Interviewer: The target is a HipA N-terminal domain-containing protein.

Target sequence: MTRTLLVHLEGVLAGTLSMSSGGTLSFEYDEDYRSGPDPTPLSLSMPLATRRHKQRAVLPFVQGLLPDNVQALEAMARTFQVSARSPFALLEHIGHDVAGALQLVRPGEPSEDAAADRSSR

Starting nanobody: QVQLQESGGGLVQPGGSLRLSCAASGSFSSNAWMGWYRQAPGKQREPVAISIGESSTNYAEPVKGRFTISRDNAQNKVYLQMNSLKPEDTAVYYCWLFDLGTWSESWGQGTQVTVSS

Structure prediction before any mutation:
Amino acid sequence: MTRTLLVHLEGVLAGTLSMSSGGTLSFEYDEDYRSGPDPTPLSLSMPLATRRHKQRAVLPFVQGLLPDNVQALEAMARTFQVSARSPFALLEHIGHDVAGALQLVRPGEPSEDAAADRSSR
Amino acid sequence: QVQLQESGGGLVQPGGSLRLSCAASGSFSSNAWMGWYRQAPGKQREPVAISIGESSTNYAEPVKGRFTISRDNAQNKVYLQMNSLKPEDTAVYYCWLFDLGTWSESWGQGTQVTVSS
């Protein structure tokens, strides 16, 4: 069973982050994003020239969105009842609050128009 | 340094209601998460209801539909409206704050809620 999060940069859909049933991460850039005006790679390890990236490139990107403080990760894991060792599971709950202009949201969940407004502020 | 002050606990009969209040003071980010944990005798402290921004909340399964969290950001307060209370809701309820600027949590002193005939 594959789980997914839609990744937005400054309100624009940049791609889809996925986790396999075995816990392996992958990322696929949205084609309209890659071919759109002024595209920006989400990470230096995930260049736009490559549409789909696998675990080796994706894991450091995902970990960079989370604190490296173990106590913070454990507090989040306890609060949301997920494993502190699964960055994907944490991001399913905190994806709206990650640093920078990125937002990660579950497919099919309503997005507030205010999310785009928060990213412009 | 964040300080959290709970109020509103007490003794209530099964089926009754209580409203908990928590005031936060000190230095913390405006997007801090706030909410409530509880700890029953002999059990671990567990999350009850967490406000994760303006429209997002996380409720523990046993309290869904009965408890409602609300937040007054202007006064830095969070509330827990507890309806249809059951004896198994008996616990010390703790206000909780998670500061996204420092990635650190803060706790109140707790307020006792007792649901008994």
């Amino acid at each position: 069973m594959t789980r997914t999060l839609l990744v937005h940069l400054e309100g624009v859909l940049a791609g889809t982050l996925s986790m396999s049933s075995g816990g392996t991460l992958s990322f696929e850039y949205d084609e309209d994003y890659r071919s759109g005006p002024d595209p920006t790679p989400l990470s230096l390890s995930m260049p736009l020239a490559t549409r789909r990236h696998k675990q080796r490139a994706v894991l450091p990107f995902v970990q960079g969105l989370l604190p490296d403080n173990v106590q913070a990760l454990e507090a989040m894991a306890r609060t949301f009842q997920v494993s502190a060792r699964s960055p994907f599971a944490l991001l399913e709950h905190i994806g709206h609050d990650v640093a920078g202009a990125l937002q990660l949201v579950r497919p099919g969940e309503p997005s507030e128009d205010a999310a785009a407004d928060r990213s412009s502020r | 340094q964040v300080q959290l002050q709970e109020s509103g606990g007490g003794l209530v009969q099964p089926g009754g209601s209580l409203r908990l209040s928590c005031a936060a003071s000190g230095s913390f980010s405006s997007n801090a998460w706030m909410g409530w944990y509880r700890q029953a005798p002999g059990k671990q402290r567990e999350p009850v209801a967490i406000s994760i921004g303006e429209s997002s909340t996380n409720y523990a399964e046993p309290v869904k539909g009965r408890f409602t969290i609300s937040r007054d950001n202007a006064q830095n307060k969070v509330y827990l409206q507890m309806n249809s209370l059951k004896p198994e809701d008996t616990a010390v309820y703790y206000c909780w704050l998670f500061d996204l600027g420092t990635w650190s949590e803060s706790w109140g002193q707790g307020t006792q809620v007792t649901v008994s005939s």

Designer: All structures and binding changes here are computed predictions, unconfirmed by measurement.

Interviewer: Numbering sequentially along each chain, the first candidate puts lysine in place of the nanobody's Asn58, which touches target Phe80, and leucine in place of Phe98, which lies against target Ala72 and Met76. Before I order it, does it hurt binding?

Designer: Yes, predicted binding suffers, so the starting design stays. Lys58 shifts to target Thr79 and Leu98 to target Ala75, while binder Tyr37 loses its hydrogen bond to Thr79. Either mutation could be disturbing the fit along that helix.

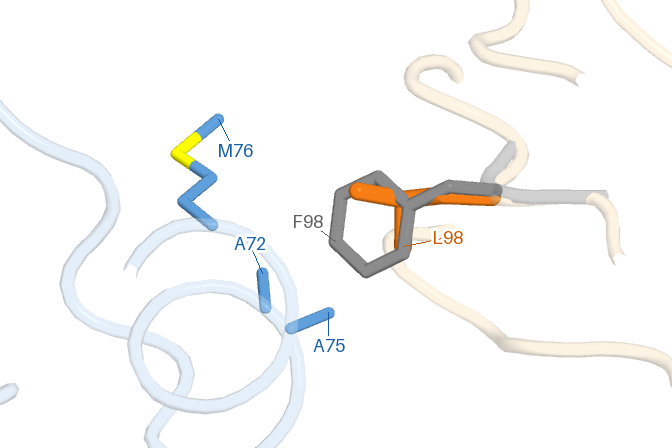
Leucine (orange) in place of Phe98 (gray), with target Ala72, Ala75 and Met76 (blue) and the old binder laid onto the new pose. Only one of the repeated predictions is pictured each time, with dashes for its possible hydrogen bonds; the text counts only contacts that most of the models share.

Interviewer: With glutamate in place of Asn58, beside target Phe80, and arginine in place of Leu100, which rests on target Asp97, would binding suffer?

Designer: No, it is predicted to improve, and both mutations carry forward. Glu58, in CDR2, keeps the Phe80 contact and hydrogen bonds to target His93. Arg100, in CDR3, forms a salt bridge with Asp97 and a hydrogen bond to its backbone. Either set of polar contacts could explain the gain.

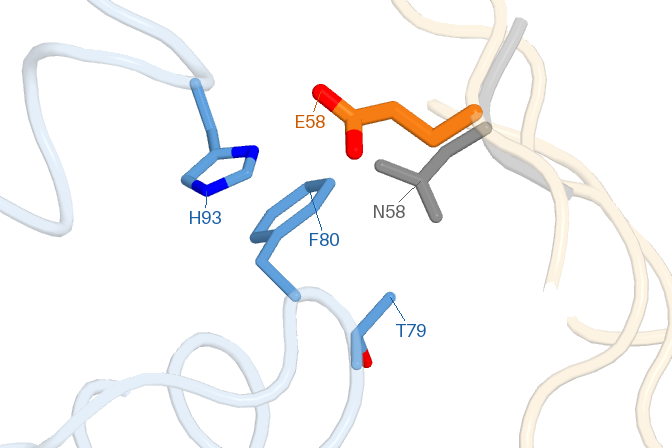
Glutamate in place of Asn58, with target Thr79, Phe80 and His93.

Interviewer: Take glutamine in place of Glu58 and proline in place of Arg100, the partners of target His93 and Asp97. I claim this beats the best design so far. Agree or disagree?

Designer: Disagree; it is predicted to bind far worse, with no reliable placement on the target. Proline restricts the backbone and lacks arginine's hydrogen bond donors, which may matter, though this pair cannot separate the mutations.

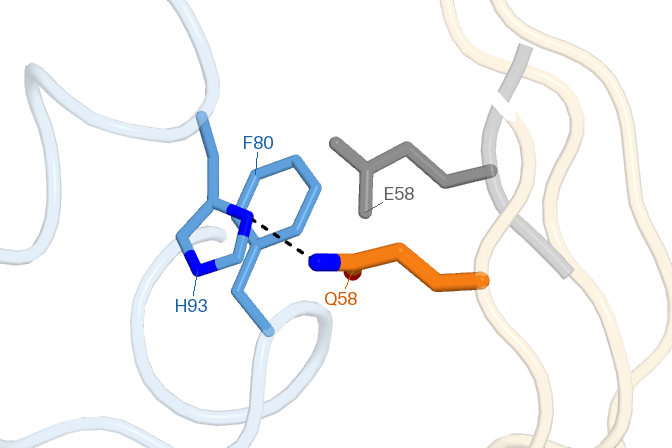
Glutamine in place of Glu58, with target Phe80 and His93.

Interviewer: Next come histidine in place of Asn31, phenylalanine in place of Arg100 and aspartate in place of Glu105. Asn31 grazes target Asp97, Arg100 pairs with it, and Glu105 forms a salt bridge with target Arg78. How does this fare?

Designer: Far worse in the prediction, with the binding geometry left uncertain. Phenylalanine cannot form a salt bridge and aspartate has less reach than glutamate, but no single cause is established.

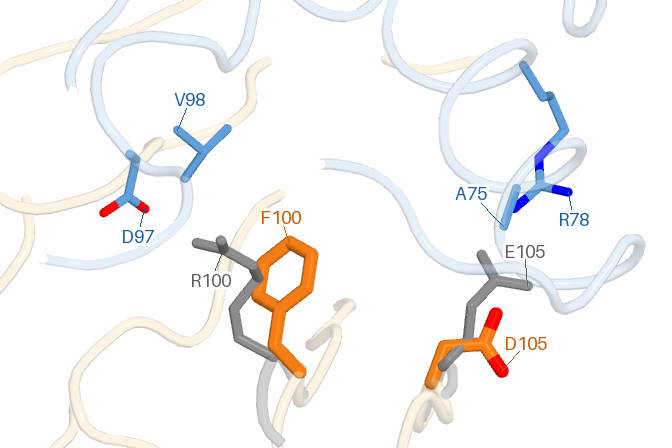
Phenylalanine in place of Arg100 and aspartate in place of Glu105, laid onto the earlier pose with target Ala75, Arg78, Asp97 and Val98.

Interviewer: Before I order just glutamine in place of Glu58, which contacts target Phe80 and His93, does it hurt?

Designer: No, it is predicted to be essentially neutral, and Glu58 stays. Glutamine keeps both contacts and hydrogen bonds to His93, including its backbone. Reach and hydrogen bonding seem to matter more than charge here, which points to proline as the problem in the earlier pair.

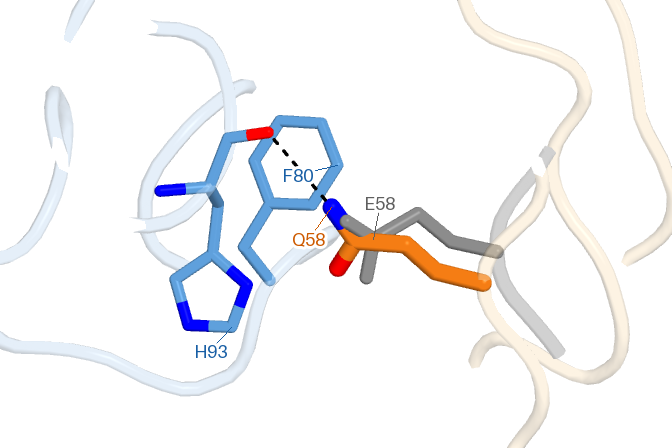
Glutamine in place of Glu58, with target Phe80 and His93.

Interviewer: Consider asparagine in place of Trp33, asparagine in place of Ser56 and threonine in place of Glu58. Trp33, in CDR1, covers target Met76, Phe80 and Ile94 and hydrogen bonds to Asp97; Ser56 meets target His96, and Glu58 target His93. Would binding suffer?

Designer: Yes, badly, according to the prediction, and no convincing complex emerges. A small polar residue at 33 probably covers that hydrophobic patch poorly, although the other mutations may contribute.

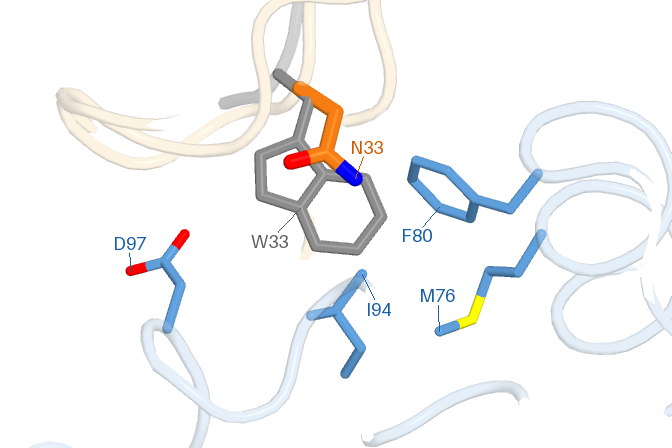
Asparagine in place of Trp33, laid onto the earlier pose with target Met76, Phe80, Ile94 and Asp97.

Interviewer: Now serine in place of Ile50, asparagine in place of Ser56 and leucine in place of Glu58, which touch target Thr79, His96 and His93 respectively. I claim it binds better. Agree?

Designer: Disagree; modelled binding is worse. Ser50 only brushes Thr79, Asn56 only brushes His93, and Leu58 touches target Phe80 without the His93 hydrogen bond. Lost packing and lost polar contact probably both count.

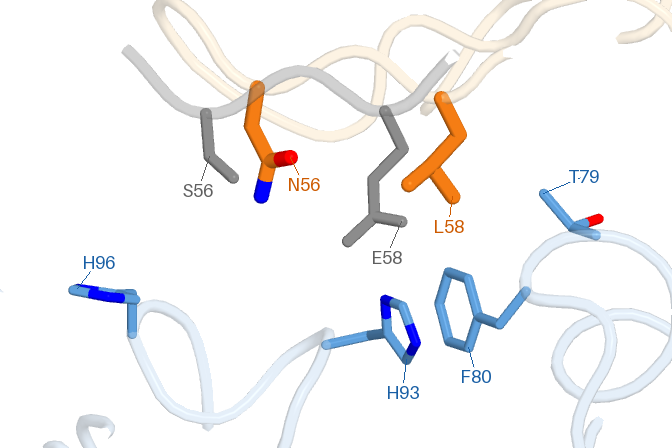
Leucine in place of Glu58 and asparagine in place of Ser56, with target Thr79, Phe80, His93 and His96.

Interviewer: How does a candidate fare with asparagine in place of Glu58, the partner of target His93, and tyrosine in place of Trp96, which sits against target Thr79?

Designer: It is predicted to fare worse. Asn58 retains target Phe80 but loses His93, and Tyr96 merely skims target Ala75, Arg78 and Thr79. Both replacements may be too small for their sites.

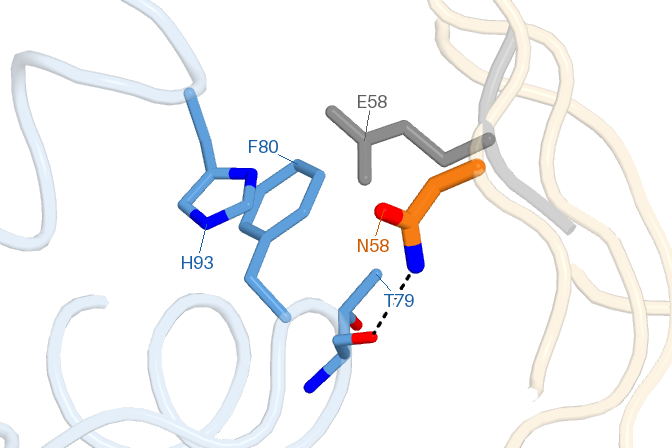
Asparagine in place of Glu58, with target Thr79, Phe80 and His93.

Interviewer: Suppose I order aspartate in place of Trp33, threonine in place of Ile50 and serine in place of Glu58. The old residues meet the target's hydrophobic patch, Thr79 and His93 respectively. Does that hurt?

Designer: Yes, predicted binding drops sharply, and the pose is unresolved. All three side chains shrink, and Asp33 would bring negative charge near hydrophobic residues and target Asp97, plausibly an added cost.

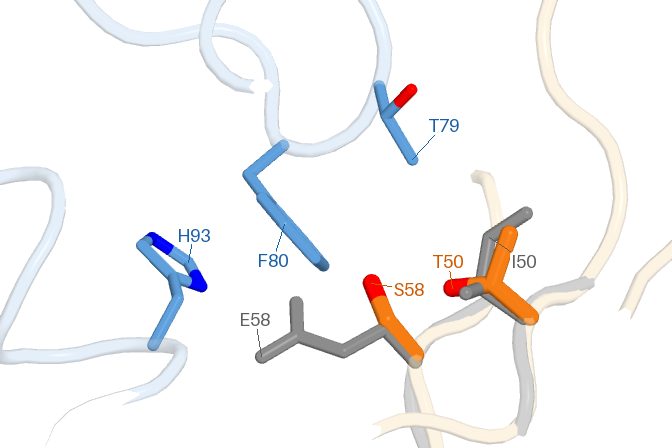
Serine in place of Glu58 and threonine in place of Ile50, laid onto the earlier pose with target Thr79, Phe80 and His93.

Interviewer: With only methionine in place of Trp33, which contacts target Met76, Phe80, Ile94 and Asp97, would binding suffer?

Designer: No, it is expected to improve, and Met33 is kept. It holds onto Phe80 and Ile94, while binder Asn31 settles against Asp97 and binder Ile50 against Phe80. The tryptophan's hydrogen bond and binder Arg100's salt bridge both disappear. A flexible hydrophobic side chain may let its neighbours fit well enough to outweigh those losses.

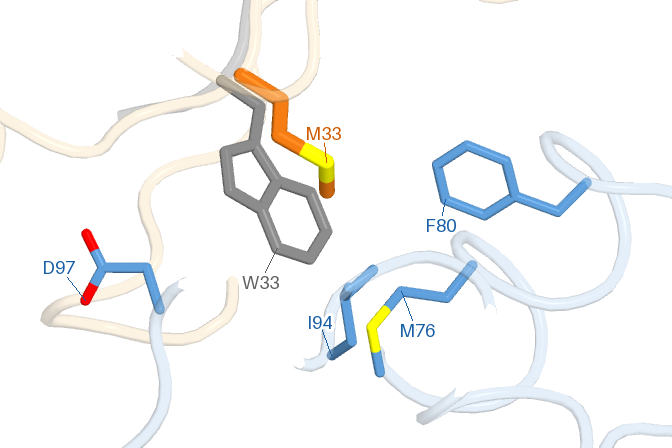
Methionine in place of Trp33, with target Met76, Phe80, Ile94 and Asp97.

Interviewer: I claim that serine in place of Glu54, which hardly reaches target Glu112, beats the best design so far. Agree?

Designer: Disagree; the prediction is about equal, so Glu54 stays. Serine makes no lasting target contact, suggesting this position is peripheral.

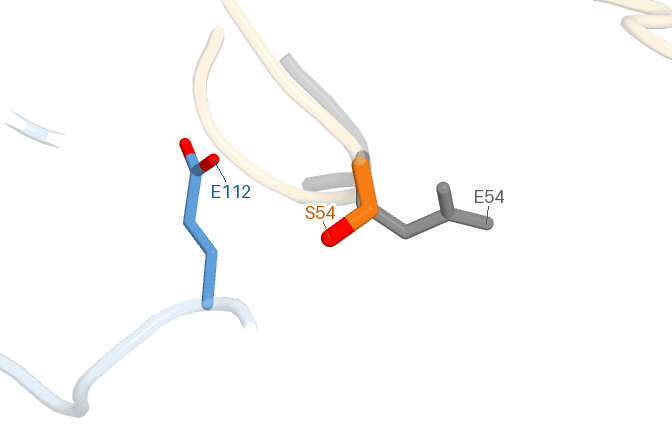
Serine in place of Glu54, with target Glu112.

Interviewer: Binder Arg100 now hydrogen bonds to the backbone of target Ile94 and Asp97. How does histidine in place of Arg100 fare?

Designer: Far worse, by the prediction. Histidine loses those bonds and scarcely reaches Asp97. Its rigid ring may offer neither arginine's reach nor the packing of the original leucine.

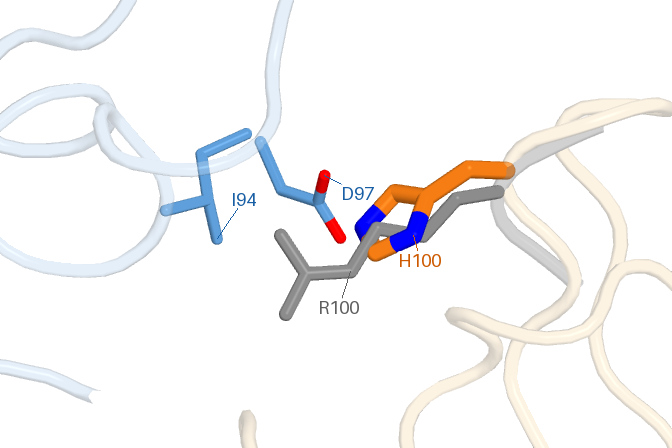
Histidine in place of Arg100, with target Ile94 and Asp97.

Interviewer: Before I order isoleucine in place of Ser56, which now has no persistent target contact, does it hurt?

Designer: No, computed binding is essentially unchanged, and Ser56 stays. Isoleucine reaches target His96, but that contact apparently adds little.

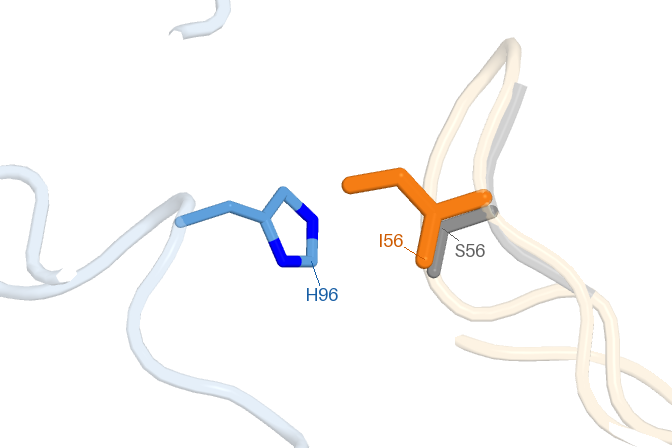
Isoleucine in place of Ser56, with target His96.

Interviewer: Binder Asn31 and Arg100 both hydrogen bond to target Asp97. With aspartate in place of Asn31 and leucine in place of Arg100, would binding suffer?

Designer: No, it is predicted to hold steady, though the pair is not adopted. Asp31 makes only glancing contact with Asp97, perhaps through charge repulsion, while Leu100 rests against it. Aliphatic packing may substitute for arginine's hydrogen bonds.

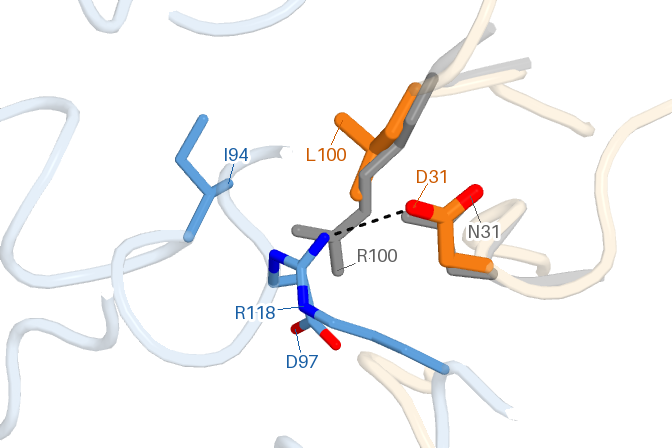
Leucine in place of Arg100 and aspartate in place of Asn31, with target Ile94, Asp97 and Arg118.

Interviewer: Take phenylalanine in place of Met33 and phenylalanine in place of Ile52, both neighbours of target Phe80. I claim it binds better. Agree?

Designer: Disagree; it is predicted to bind much worse, without a dependable pose. Two new rings may crowd Phe80. Size at 33 alone is an unlikely explanation, since tryptophan is accommodated there in earlier designs.

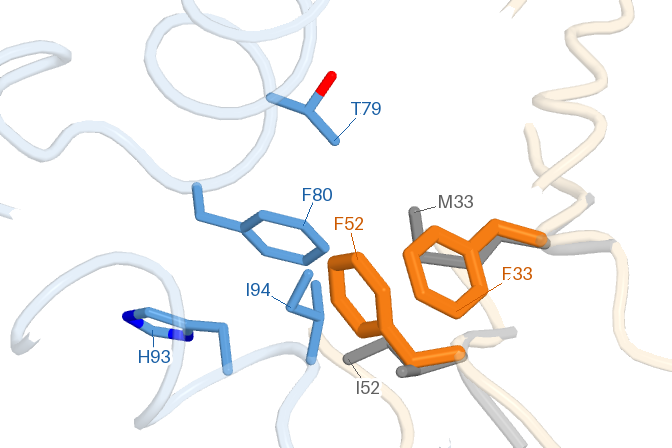
Phenylalanine in place of both Ile52 and Met33, laid onto the earlier pose with target Thr79, Phe80, His93 and Ile94.

Interviewer: How does a candidate fare with methionine in place of Ile50, which touches target Thr79 and Phe80, and leucine in place of Arg100, which bonds to the backbone of target Ile94 and Asp97?

Designer: About equally in the prediction, so the best design so far stands. Met50 keeps Thr79 but loses Phe80, Leu100 leans on Asp97, and binder Trp103 picks up target Val98. The gains and losses may cancel.

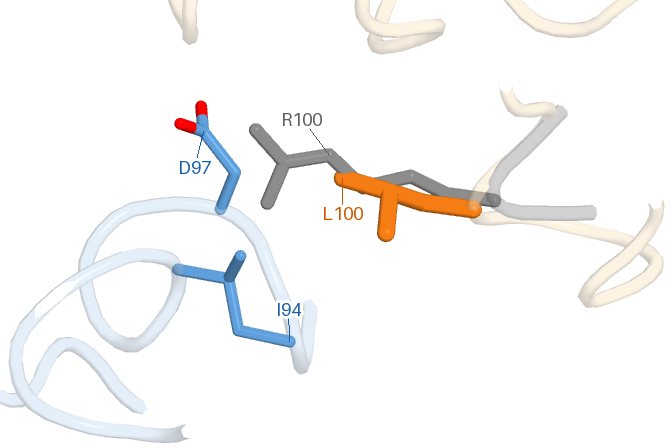
Leucine in place of Arg100, with target Ile94 and Asp97.

Interviewer: Now tryptophan in place of Met33, tyrosine in place of Glu58 and leucine in place of Arg100. The first two flank target Phe80, and Arg100 bonds to the target backbone. Before I order it, does it hurt?

Designer: Yes, predicted binding is far worse, and the contacts cannot be trusted. Trp33 and Leu100 coexist in the starting design, so suspicion falls on bulky Tyr58, the only difference from that sequence.

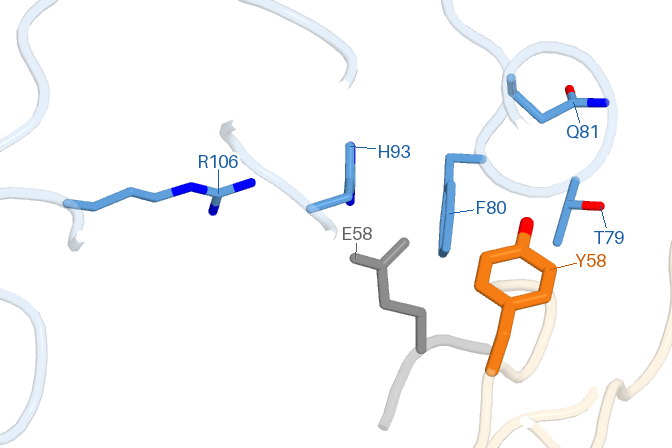
Tyrosine in place of Glu58, with target Thr79, Phe80, Gln81, His93 and Arg106.

Interviewer: Consider glutamine in place of Asn31, tyrosine in place of Ile50 and alanine in place of Ile52. Asn31 hydrogen bonds to target Asp97, and both isoleucines touch target Phe80. Would binding suffer?

Designer: Yes, it is expected to suffer severely, with no credible arrangement on the target. A ring at 50 may clash while alanine at 52 leaves a gap, but the three effects cannot be separated.

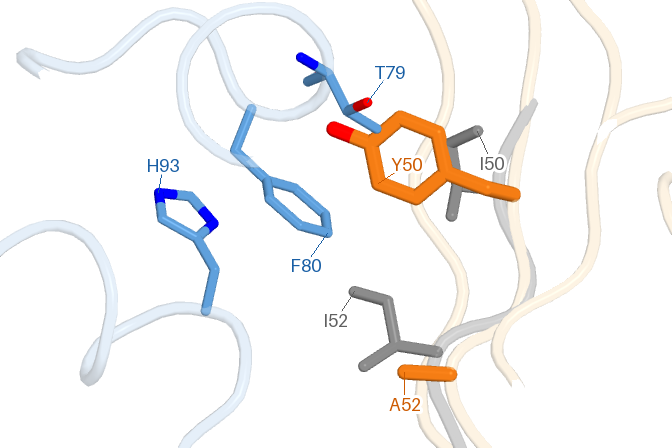
Tyrosine in place of Ile50 and alanine in place of Ile52, laid onto the earlier pose with target Thr79, Phe80 and His93.

Interviewer: Take arginine in place of Gly53, leucine in place of Thr57 and leucine in place of Arg100. The two CDR2 residues have no consistent target contact, while Arg100 bonds to the backbone of target Ile94 and Asp97. I claim it binds better. Agree?

Designer: Agree; predicted binding improves, and all three mutations are kept. Arg53 lies against target His96 and Asp97, hydrogen bonding to the first and forming a salt bridge with the second. Leu100 also touches Asp97, while Leu57 has no regular partner. Binder Ile52 gains target His93, and binder Trp103 gains target Leu66. The new charge pair is a plausible reason, though Arg53 is never tried alone.

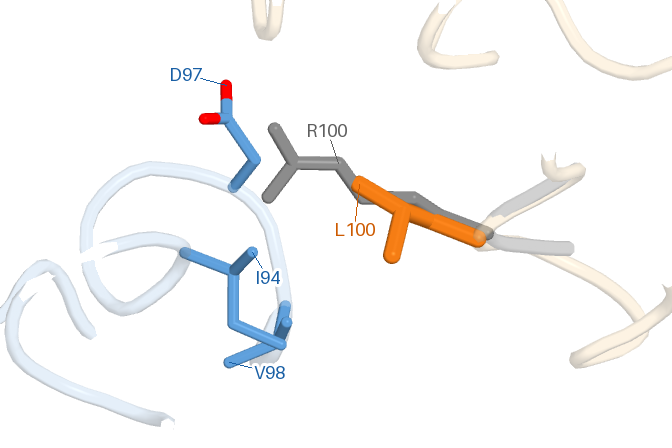
Leucine in place of Arg100, with target Ile94, Asp97 and Val98.

Interviewer: Which design is best overall?

Designer: That one, predicted to bind far better than the start, with a confidently modelled interface. It carries Met33, Arg53, Leu57 and Glu58, and position 100 is back to leucine.

Final nanobody: QVQLQESGGGLVQPGGSLRLSCAASGSFSSNAMMGWYRQAPGKQREPVAISIRESSLEYAEPVKGRFTISRDNAQNKVYLQMNSLKPEDTAVYYCWLFDLGTWSESWGQGTQVTVSS

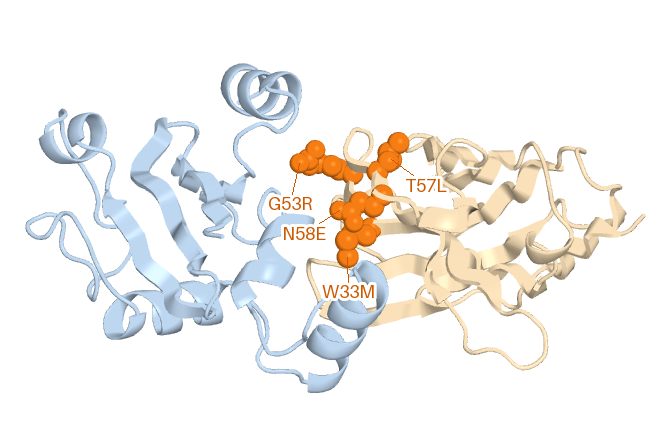
The whole final complex, with the target pale blue, the binder pale orange and side chains that differ from the start as orange spheres.

Interviewer: What does this target want from a binder?

Designer: The predictions favor hydrophobic cover over target Thr79, Phe80 and Ile94, from methionine at binder position 33 and isoleucines at 50 and 52. Around that patch, they favor glutamate or glutamine at 58 to reach target His93, leucine or arginine at 100, and probably arginine at 53 to pair with target Asp97. Binder Tyr37, Trp96, Phe98, Trp103 and Glu105 hold the target helix from Ala72 to Thr79, though none is changed in isolation. Positions 54 and 56 look more forgiving.

The predictions argue against histidine or proline at 100 and tyrosine at 58. With less certainty, because the mutations come in groups, they also disfavor small polar residues at 33 or 50, extra rings at 50 or 52, and side chains at 58 that give up the hydrogen bond to target His93.